# Mutating a minibinder against a EutN/CcmL protein

The target is the ethanolamine utilization protein EutN/carboxysome structural protein CcmL from Verrucomicrobiota: MILARIDGHATSSFCDASLKGQTIVLCTPVDENGEDAGFPFAALDPLGAGRHAIVFITTDGSWSQKTTGHDDSPIRNQVIGLVDPS

The starting design is a 93-residue minibinder: SMSLAEIIREMLKLILPAMGYPGAIEKVTEKDIEEMEKEVPEENVWYLRALLEQMKRPKKPTRENIINFLNELKVIMPGFAQKIINLIDRLQQ

The predicted pose of the binder on its target:
């Protein structure tokens, strides 16, 4: 599980049917203080968390298999929860 | 704001040294850039812009960062990813 900030998004092209209708977000890993902690990566965002949100990311491919309905999801990372700013 | 060609050039300046080819940007032609531009859907240009901004952080990308990035890019924009991979393969000669 990775703590990350959403910094961008992409829409899958019509050429990749396994990702049709899925939102892909650009995630920057952050530490407990919200400081950048690694190189950015792509994730599925079925929650629609929006830019700048702090989120929990799973790297377990079984979550993305359930989201896409495909056994070998091409994106293994997925947003599974939001961190409330408080 | 940066054009797509400028975004691609700046990305290659970070990608190529991480893959072991410092200074190889001098071998990238205008035709190489034009071919890569053709593979970026208009709706995804801002994703590349956002990605470039995160890649310019003080820490330089590692080879492993770039390999993972290219694998993800194969899913999002497969033609663009393949053009970058073909460029890297050409430089290994």
């Amino acid at each position: 599980m990775i703590l990350a900030r959403i910094d961008g998004h992409a829409t899958s092209s019509f050429c990749d049917a396994s990702l049709k209708g899925q939102t892909i977000v650009l995630c920057t890993p952050v530490d407990e203080n919200g400081e950048d902690a690694g190189f950015p990566f792509a994730a599925l965002d079925p929650l629609g968390a929006g830019r700048h949100a702090i989120v929990f990311i799973t790297t377990d491919g079984s979550w993305s298999q359930k989201t896409t309905g495909h056994d070998d999801s091409p994106i293994r990372n997925q947003v599974i929860g939001l961190v409330d700013p408080s | 704001s940066m054009s797509l060609a400028e975004i691609i050039r700046e990305m290659l300046k970070l990608i190529l040294p991480a893959m072991g080819y410092p200074g190889a940007i001098e071998k990238v032609t205008e035709k190489d850039i034009e071919e890569m531009e053709k593979e970026v859907p208009e709706e995804n240009v801002w994703y590349l812009r956002a990605l470039l901004e995160q890649m310019k952080r003080p820490k330089k990308p590692t080879r492993e960062n770039i390999i993972n990035f290219l694998n993800e890019l194969k899913v999002i924009m497969p033609g663009f990813a393949q053009k970058i991979i073909n460029l890297i393969d050409r430089l290994q000669q």

The site spans target strands bearing Ala10, Ile24, Leu26, Pro40 and Phe41, with Phe39 on an adjoining loop and polar residues such as Asp7, Thr28 and Asp36 nearby. The binder meets it mainly through helices 4 and 5. All structures and binding effects here are computed predictions, untested by experiment. Each design is built on and compared with the current lead, initially the starting design.

## Design 1: p.Asn44His and p.Asn65Ile

Binder Asn44, in a loop, hydrogen-bonds to the backbone of target Thr11, while Asn65 on helix 5 rests against target Phe39. With histidine and isoleucine in their places, predicted affinity decreases sharply. No reliable binding mode emerges; a disrupted hydrogen bond may contribute, but either mutation could be responsible.

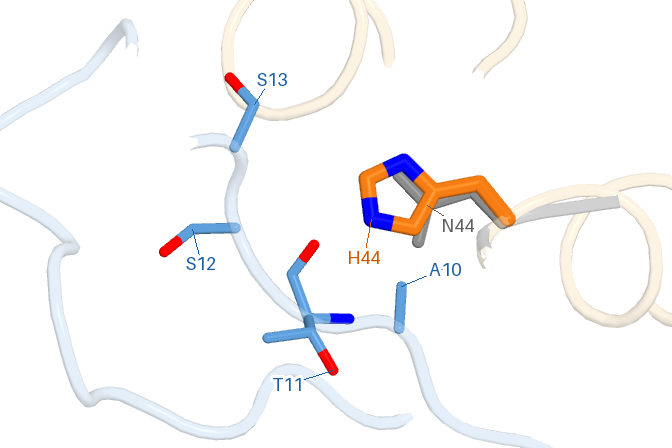
p.Asn44His overlaid on the earlier pose, with the old side chain gray, the new one orange and target Ala10, Thr11, Ser12 and Ser13 blue. The close-ups each come from a single predicted structure, whose polar contacts are dashed; the description keeps to bonds found in a majority of the models.

## Design 2: p.Leu51Met and p.Asn68Trp

Leu51 on binder helix 4 sits against target Leu26 and Pro40, whereas Asn68 on helix 5 only grazes target Phe41. The double mutant greatly underperforms in silico and cannot be placed with confidence. Methionine may fit less snugly than leucine, or tryptophan may crowd the interface.

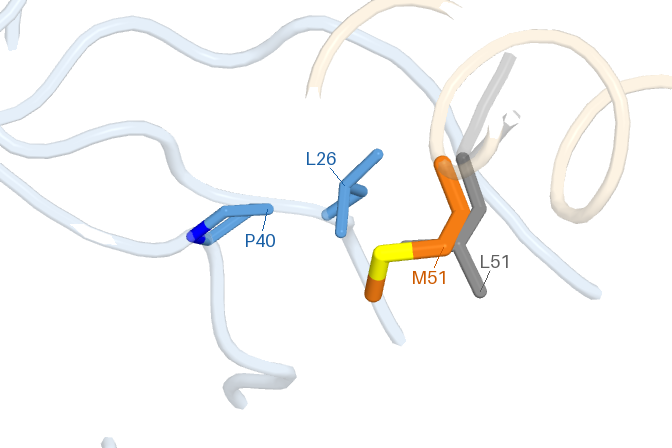
p.Leu51Met beside target Leu26 and Pro40.

## Design 3: p.Pro58Ala

Pro58 on binder helix 4 has no lasting contact with the target. Alanine is predicted to be harmless, but is not retained. Ala58 reaches target Phe39 while binder Phe69 loses its packing there, so the changes may offset each other.

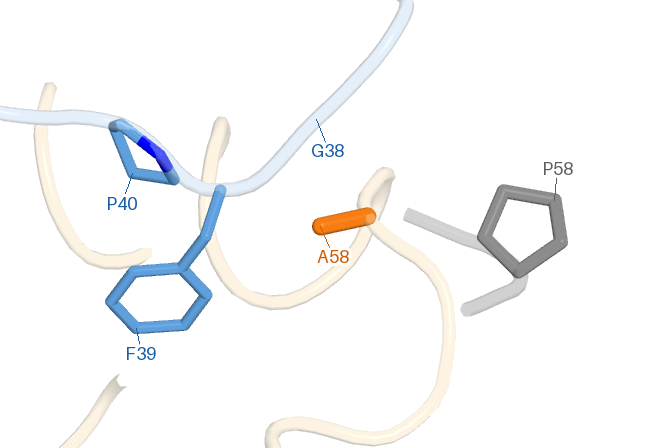
p.Pro58Ala near target Gly38, Phe39 and Pro40, with the old binder overlaid on the new pose.

## Design 4: p.Leu51Arg and p.Glu72Phe

Binder Leu51 covers target Leu26 and Pro40. Glu72 on helix 5 lies against target Phe41 and Ala42 and hydrogen-bonds to the latter's backbone. Mutating both is predicted to impair binding severely, leaving no dependable complex. Either change could explain this: arginine brings charge to a nonpolar patch, and phenylalanine cannot keep the hydrogen bond.

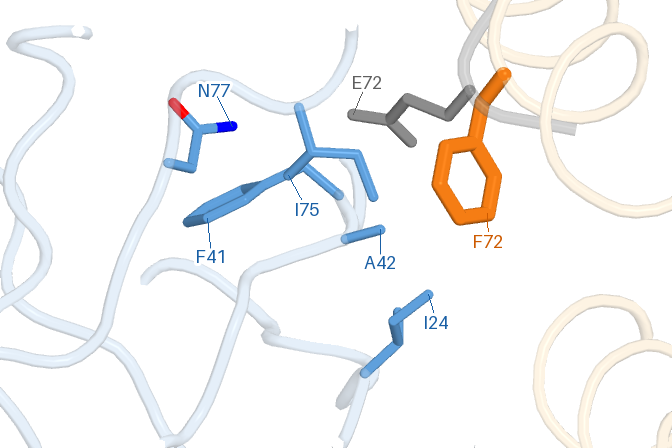
p.Glu72Phe among target Ile24, Phe41, Ala42, Ile75 and Asn77.

## Design 5: p.Phe69His and p.Glu72Thr

Both mutations fall on binder helix 5, where Phe69 touches target Phe39 and Glu72 engages target Phe41 and Ala42. The modelled interface deteriorates greatly, and the binder's position becomes uncertain. Histidine may be too polar, or threonine too short to reach the target backbone.

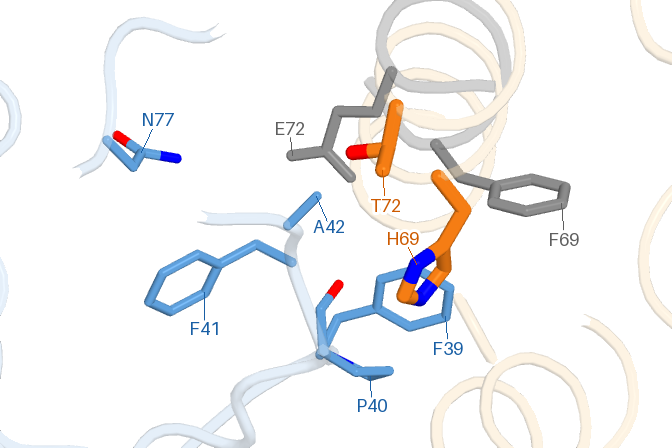
p.Phe69His and p.Glu72Thr overlaid on the earlier pose, near target Phe39, Phe41 and Ala42.

## Design 6: p.Pro58Ala and p.Lys59Gly

Alanine at binder position 58 is now paired with glycine in the following loop; neither original residue touches the target consistently. This design outperforms the start in silico and becomes the current lead. As in design 3, Ala58 gains packing against target Phe39 and binder Phe69 loses it. Gly59 makes no stable contact, yet it alone separates the two designs. Its flexibility may ease the turn out of helix 4, perhaps in concert with Ala58.

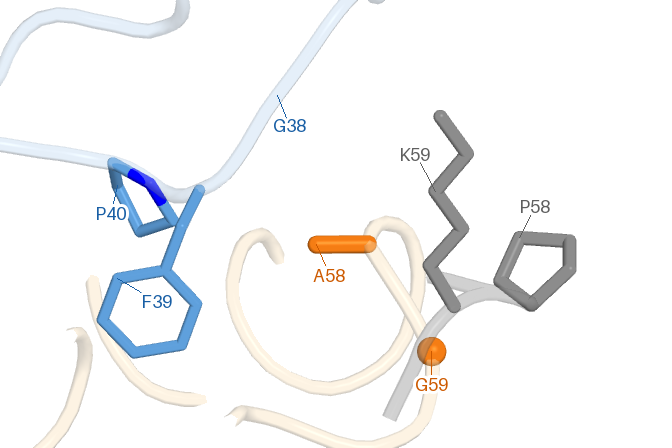
p.Pro58Ala and p.Lys59Gly near target Gly38, Phe39 and Pro40, with the old binder overlaid on the new pose.

## Design 7: p.Gln54Arg

Gln54 on binder helix 4 contacts target Asp7 and Pro40 and hydrogen-bonds to target Thr28. Predicted affinity decreases with arginine. Arg54 trades those interactions for contact with target Phe39, and binder Trp46 loses a contact with target Arg51. Glutamine's shorter, neutral side chain probably matches Thr28 better.

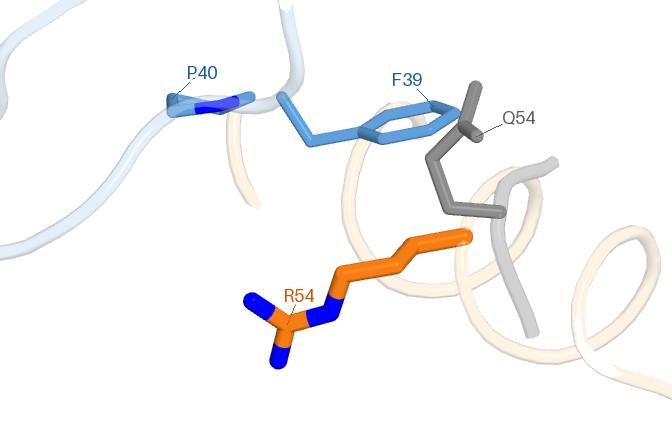
p.Gln54Arg near target Phe39 and Pro40, with the old binder overlaid on the new pose.

## Design 8: p.Ile76Lys

Ile76 on binder helix 5 meets target Ile24. Lysine here is predicted to be very harmful, and no convincing bound arrangement remains. The likely cost is burying a charge against a hydrocarbon surface.

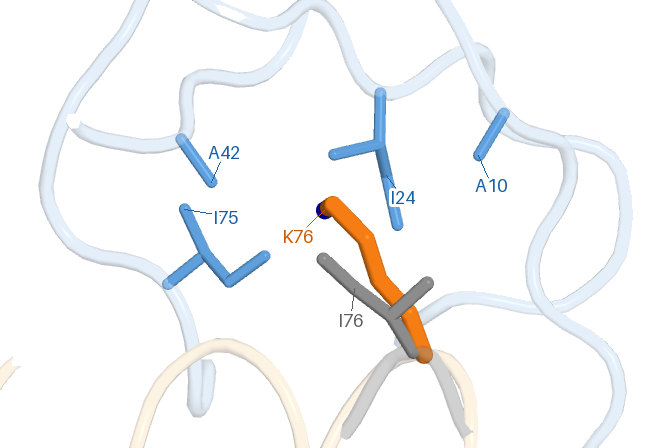
p.Ile76Lys overlaid on the earlier pose, among target Ala10, Ile24, Ala42 and Ile75.

## Design 9: p.Glu72Leu and p.Ile76Thr

Leucine replaces the binder glutamate bonded to target Ala42, and threonine replaces the isoleucine against target Ile24. The pair underperforms in silico by a wide margin, with no trustworthy placement. Leucine's side chain cannot accept a hydrogen bond and threonine offers less nonpolar surface, so both are plausible causes.

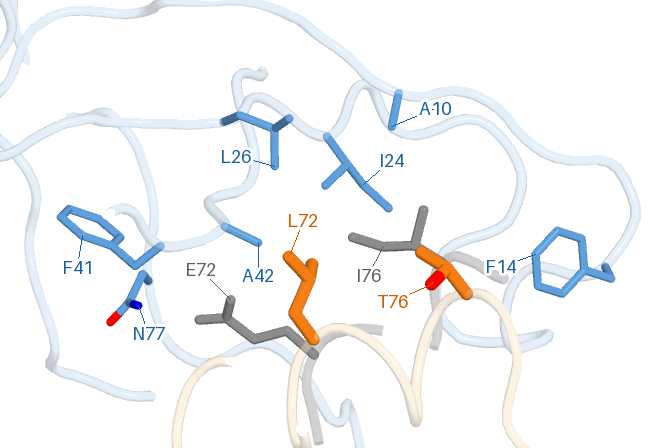
p.Glu72Leu and p.Ile76Thr near target Ala10, Ile24, Phe41 and Ala42.

## Design 10: p.Phe69Met

In the current lead, binder Phe69 only brushes target Phe39. With methionine the modelled interface improves, and this design becomes the current lead. Met69 packs against Phe39, suggesting that a flexible nonpolar chain adapts to this spot better than a rigid ring.

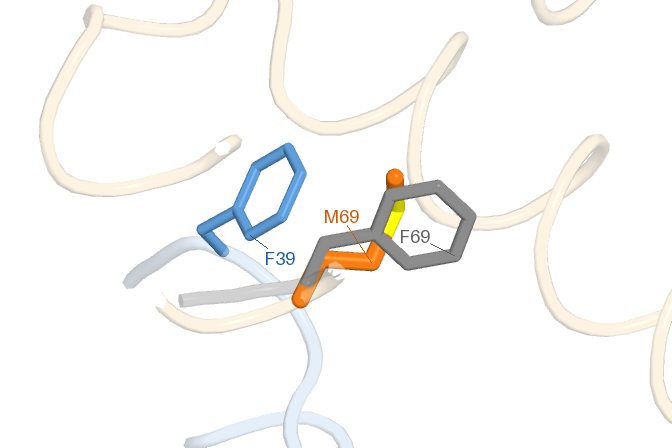
p.Phe69Met beside target Phe39.

## Design 11: p.Tyr21Leu

Tyr21 occupies a binder loop with no persistent target contact. Leucine leaves predicted affinity essentially unchanged and is not kept. It does not engage the target either, which probably explains the tolerance.

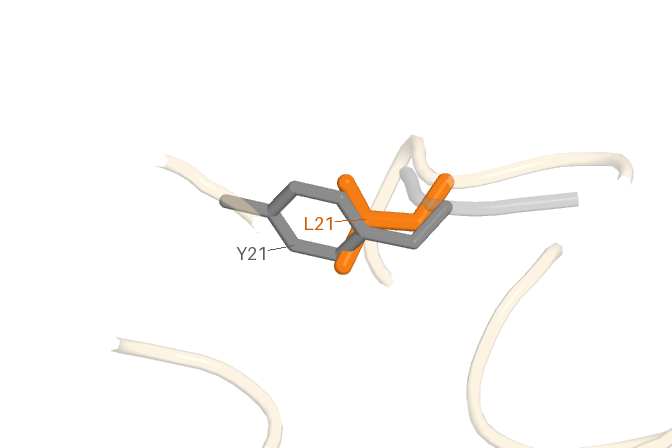
p.Tyr21Leu, with no target residue near enough to show.

## Design 12: p.Tyr47Phe and p.Asn65Trp

Tyr47 on binder helix 4 lies across target His9, Ala10 and Leu26, while binder Asn65 touches target Phe39. Together the mutations are predicted to impair binding greatly. Phe47 keeps the same partners, and Trp65 contacts target Phe39 and Pro40, hydrogen-bonding to the Pro40 backbone. However, binder Met55 and Met69 both lose Phe39. Tryptophan may displace them, although the missing tyrosine hydroxyl could also matter.

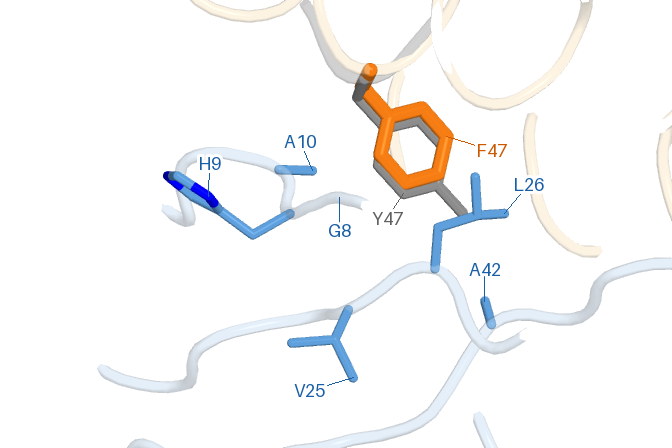
p.Tyr47Phe near target His9, Ala10 and Leu26.

## Design 13: p.Tyr47Ile

Here isoleucine alone replaces the binder ring spanning target His9, Ala10 and Leu26. Predicted affinity decreases steeply, and the bound geometry is unresolved. A short, branched side chain probably cannot cover these strands as a broad ring does.

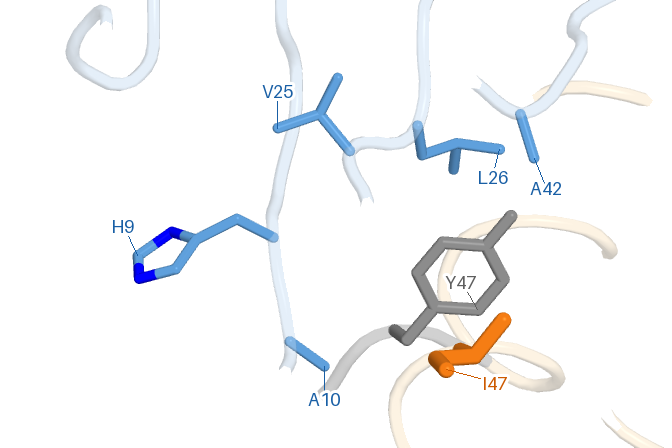
p.Tyr47Ile near target His9, Ala10, Val25, Leu26 and Ala42.

## Design 14: p.Pro61Phe

Pro61, in the loop between binder helices 4 and 5, leans on target Phe39. The phenylalanine variant performs much like the current lead in silico and is set aside. Phe61 has the same partner, so its extra bulk apparently adds little.

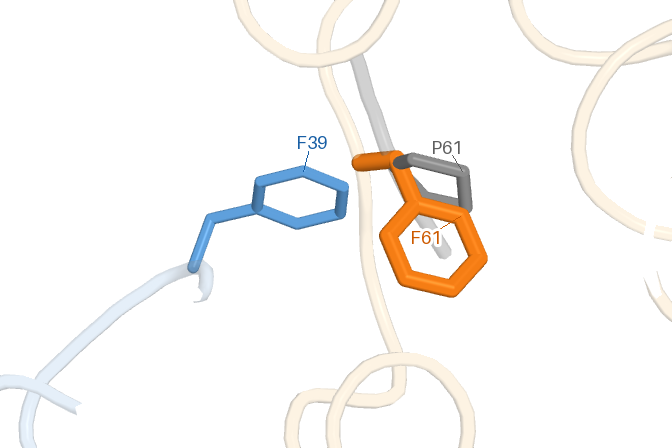
p.Pro61Phe beside target Phe39.

## Design 15: p.Ala50Glu

Ala50 on binder helix 4 makes only glancing contact with target Asp7, Gly8 and Leu26. Glutamate is predicted to be harmless, and the current lead stands. Glu50 forms a salt bridge with target Arg51, whose benefit may be cancelled by the cost of stripping water from the charges.

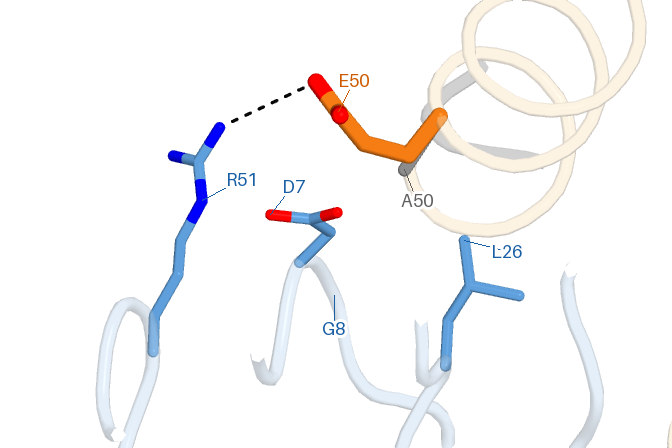
p.Ala50Glu among target Asp7, Gly8, Leu26 and Arg51.

## Design 16: p.Met55Ala

Met55 on binder helix 4 borders target Phe39. With alanine, predicted affinity holds steady, and the mutation is not carried forward. Ala55 touches target Phe39 and Pro40, and binder Glu43 gains contact with target Thr11. A small repositioning may compensate for the lost bulk.

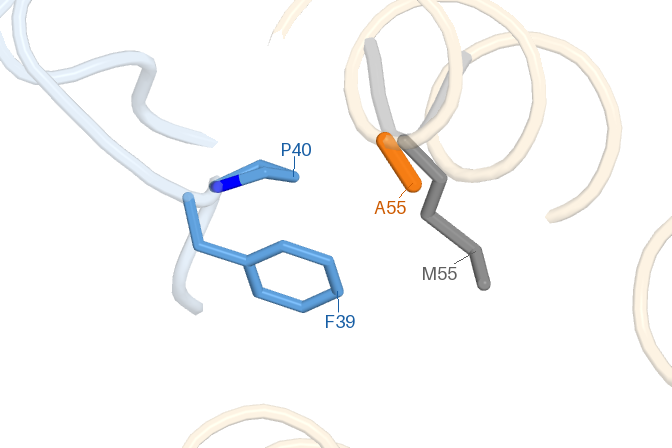
p.Met55Ala beside target Phe39 and Pro40.

## Design 17: p.Met55Ile and p.Val75Phe

Binder Met55 contacts target Phe39, while Val75 on helix 5 nestles among target Leu19, Pro74 and Ile75. The pair has little effect on predicted binding, so neither mutation is adopted. Ile55 keeps Phe39. Phe75 retains Leu19 and Pro74 but exchanges target Ile75 for Asp16, with which it also forms a hydrogen bond between backbones. Gains and losses may balance.

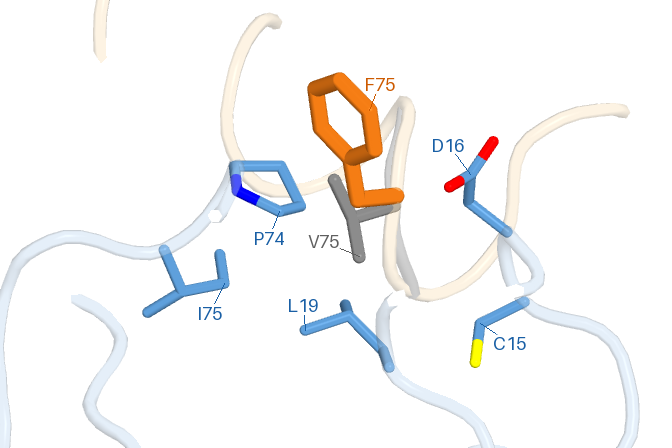
p.Val75Phe among target Cys15, Asp16, Leu19, Pro74 and Ile75.

## Design 18: p.Met69Arg and p.Ile76Pro

On binder helix 5, Met69 meets target Phe39 and Ile76 meets target Ile24. This design underperforms the current lead in silico. Arg69 lies along target Phe39, Pro40 and Phe41 and hydrogen-bonds to the Pro40 backbone. Pro76 touches target Ala10, while binder Val75 picks up Ile24. Helix strain from proline or partial burial of arginine may outweigh these new contacts.

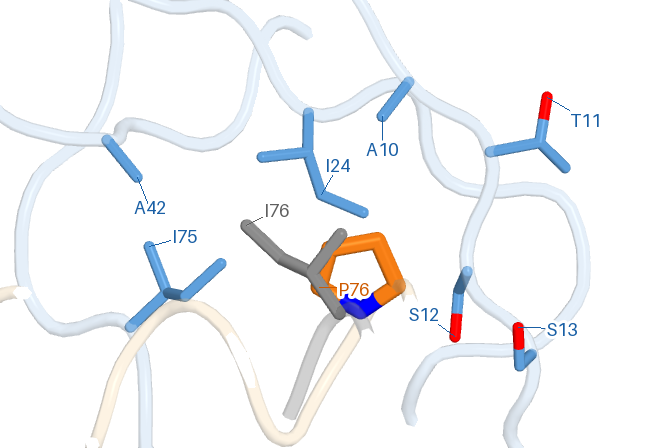
p.Ile76Pro near target Ala10, Ile24, Ala42 and Ile75.

## The resulting design

The best overall is design 10, carrying p.Pro58Ala, p.Lys59Gly and p.Phe69Met: SMSLAEIIREMLKLILPAMGYPGAIEKVTEKDIEEMEKEVPEENVWYLRALLEQMKRAGKPTRENIINMLNELKVIMPGFAQKIINLIDRLQQ

It far outperforms the starting design in silico, and its interface is modelled with confidence.

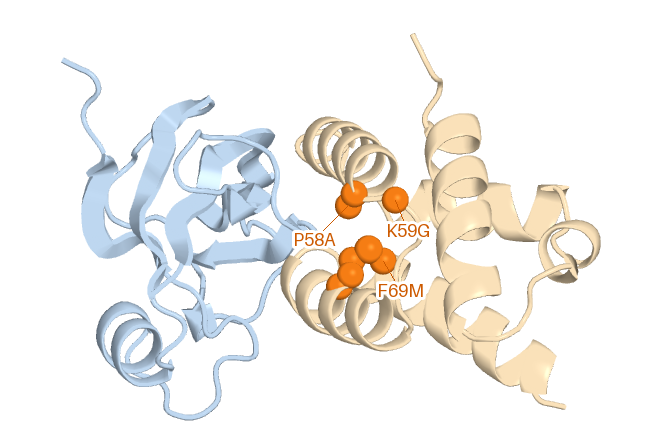
The final complex, with the target pale blue, the binder pale orange and side chains that differ from the start as orange spheres.

## What this target wants from a binder

The predictions favor nonpolar coverage of the target strands, with an aromatic residue, tyrosine, at binder position 47 and a hydrophobic one, isoleucine, at 76. They also favor the neutral amide of Gln54 against target Thr28. Binder Leu51 supplies further packing, and Asn44 and Glu72 bond to the target backbone; these appear worth preserving, though the evidence comes only from paired mutations.

Around target Phe39, the preferred arrangement is a flexible, nonpolar Met69 and a small Ala58 followed by Gly59. Binder positions 21, 50, 55, 61 and 75 tolerate the substitutions tried, without predicted gain.

The predictions argue against lysine at binder position 76, arginine at 54 and isoleucine at 47 and, less certainly, against tryptophan at 65 or proline within helix 5. They favor preserving the existing packing and hydrogen bonds over adding new contacts at their expense.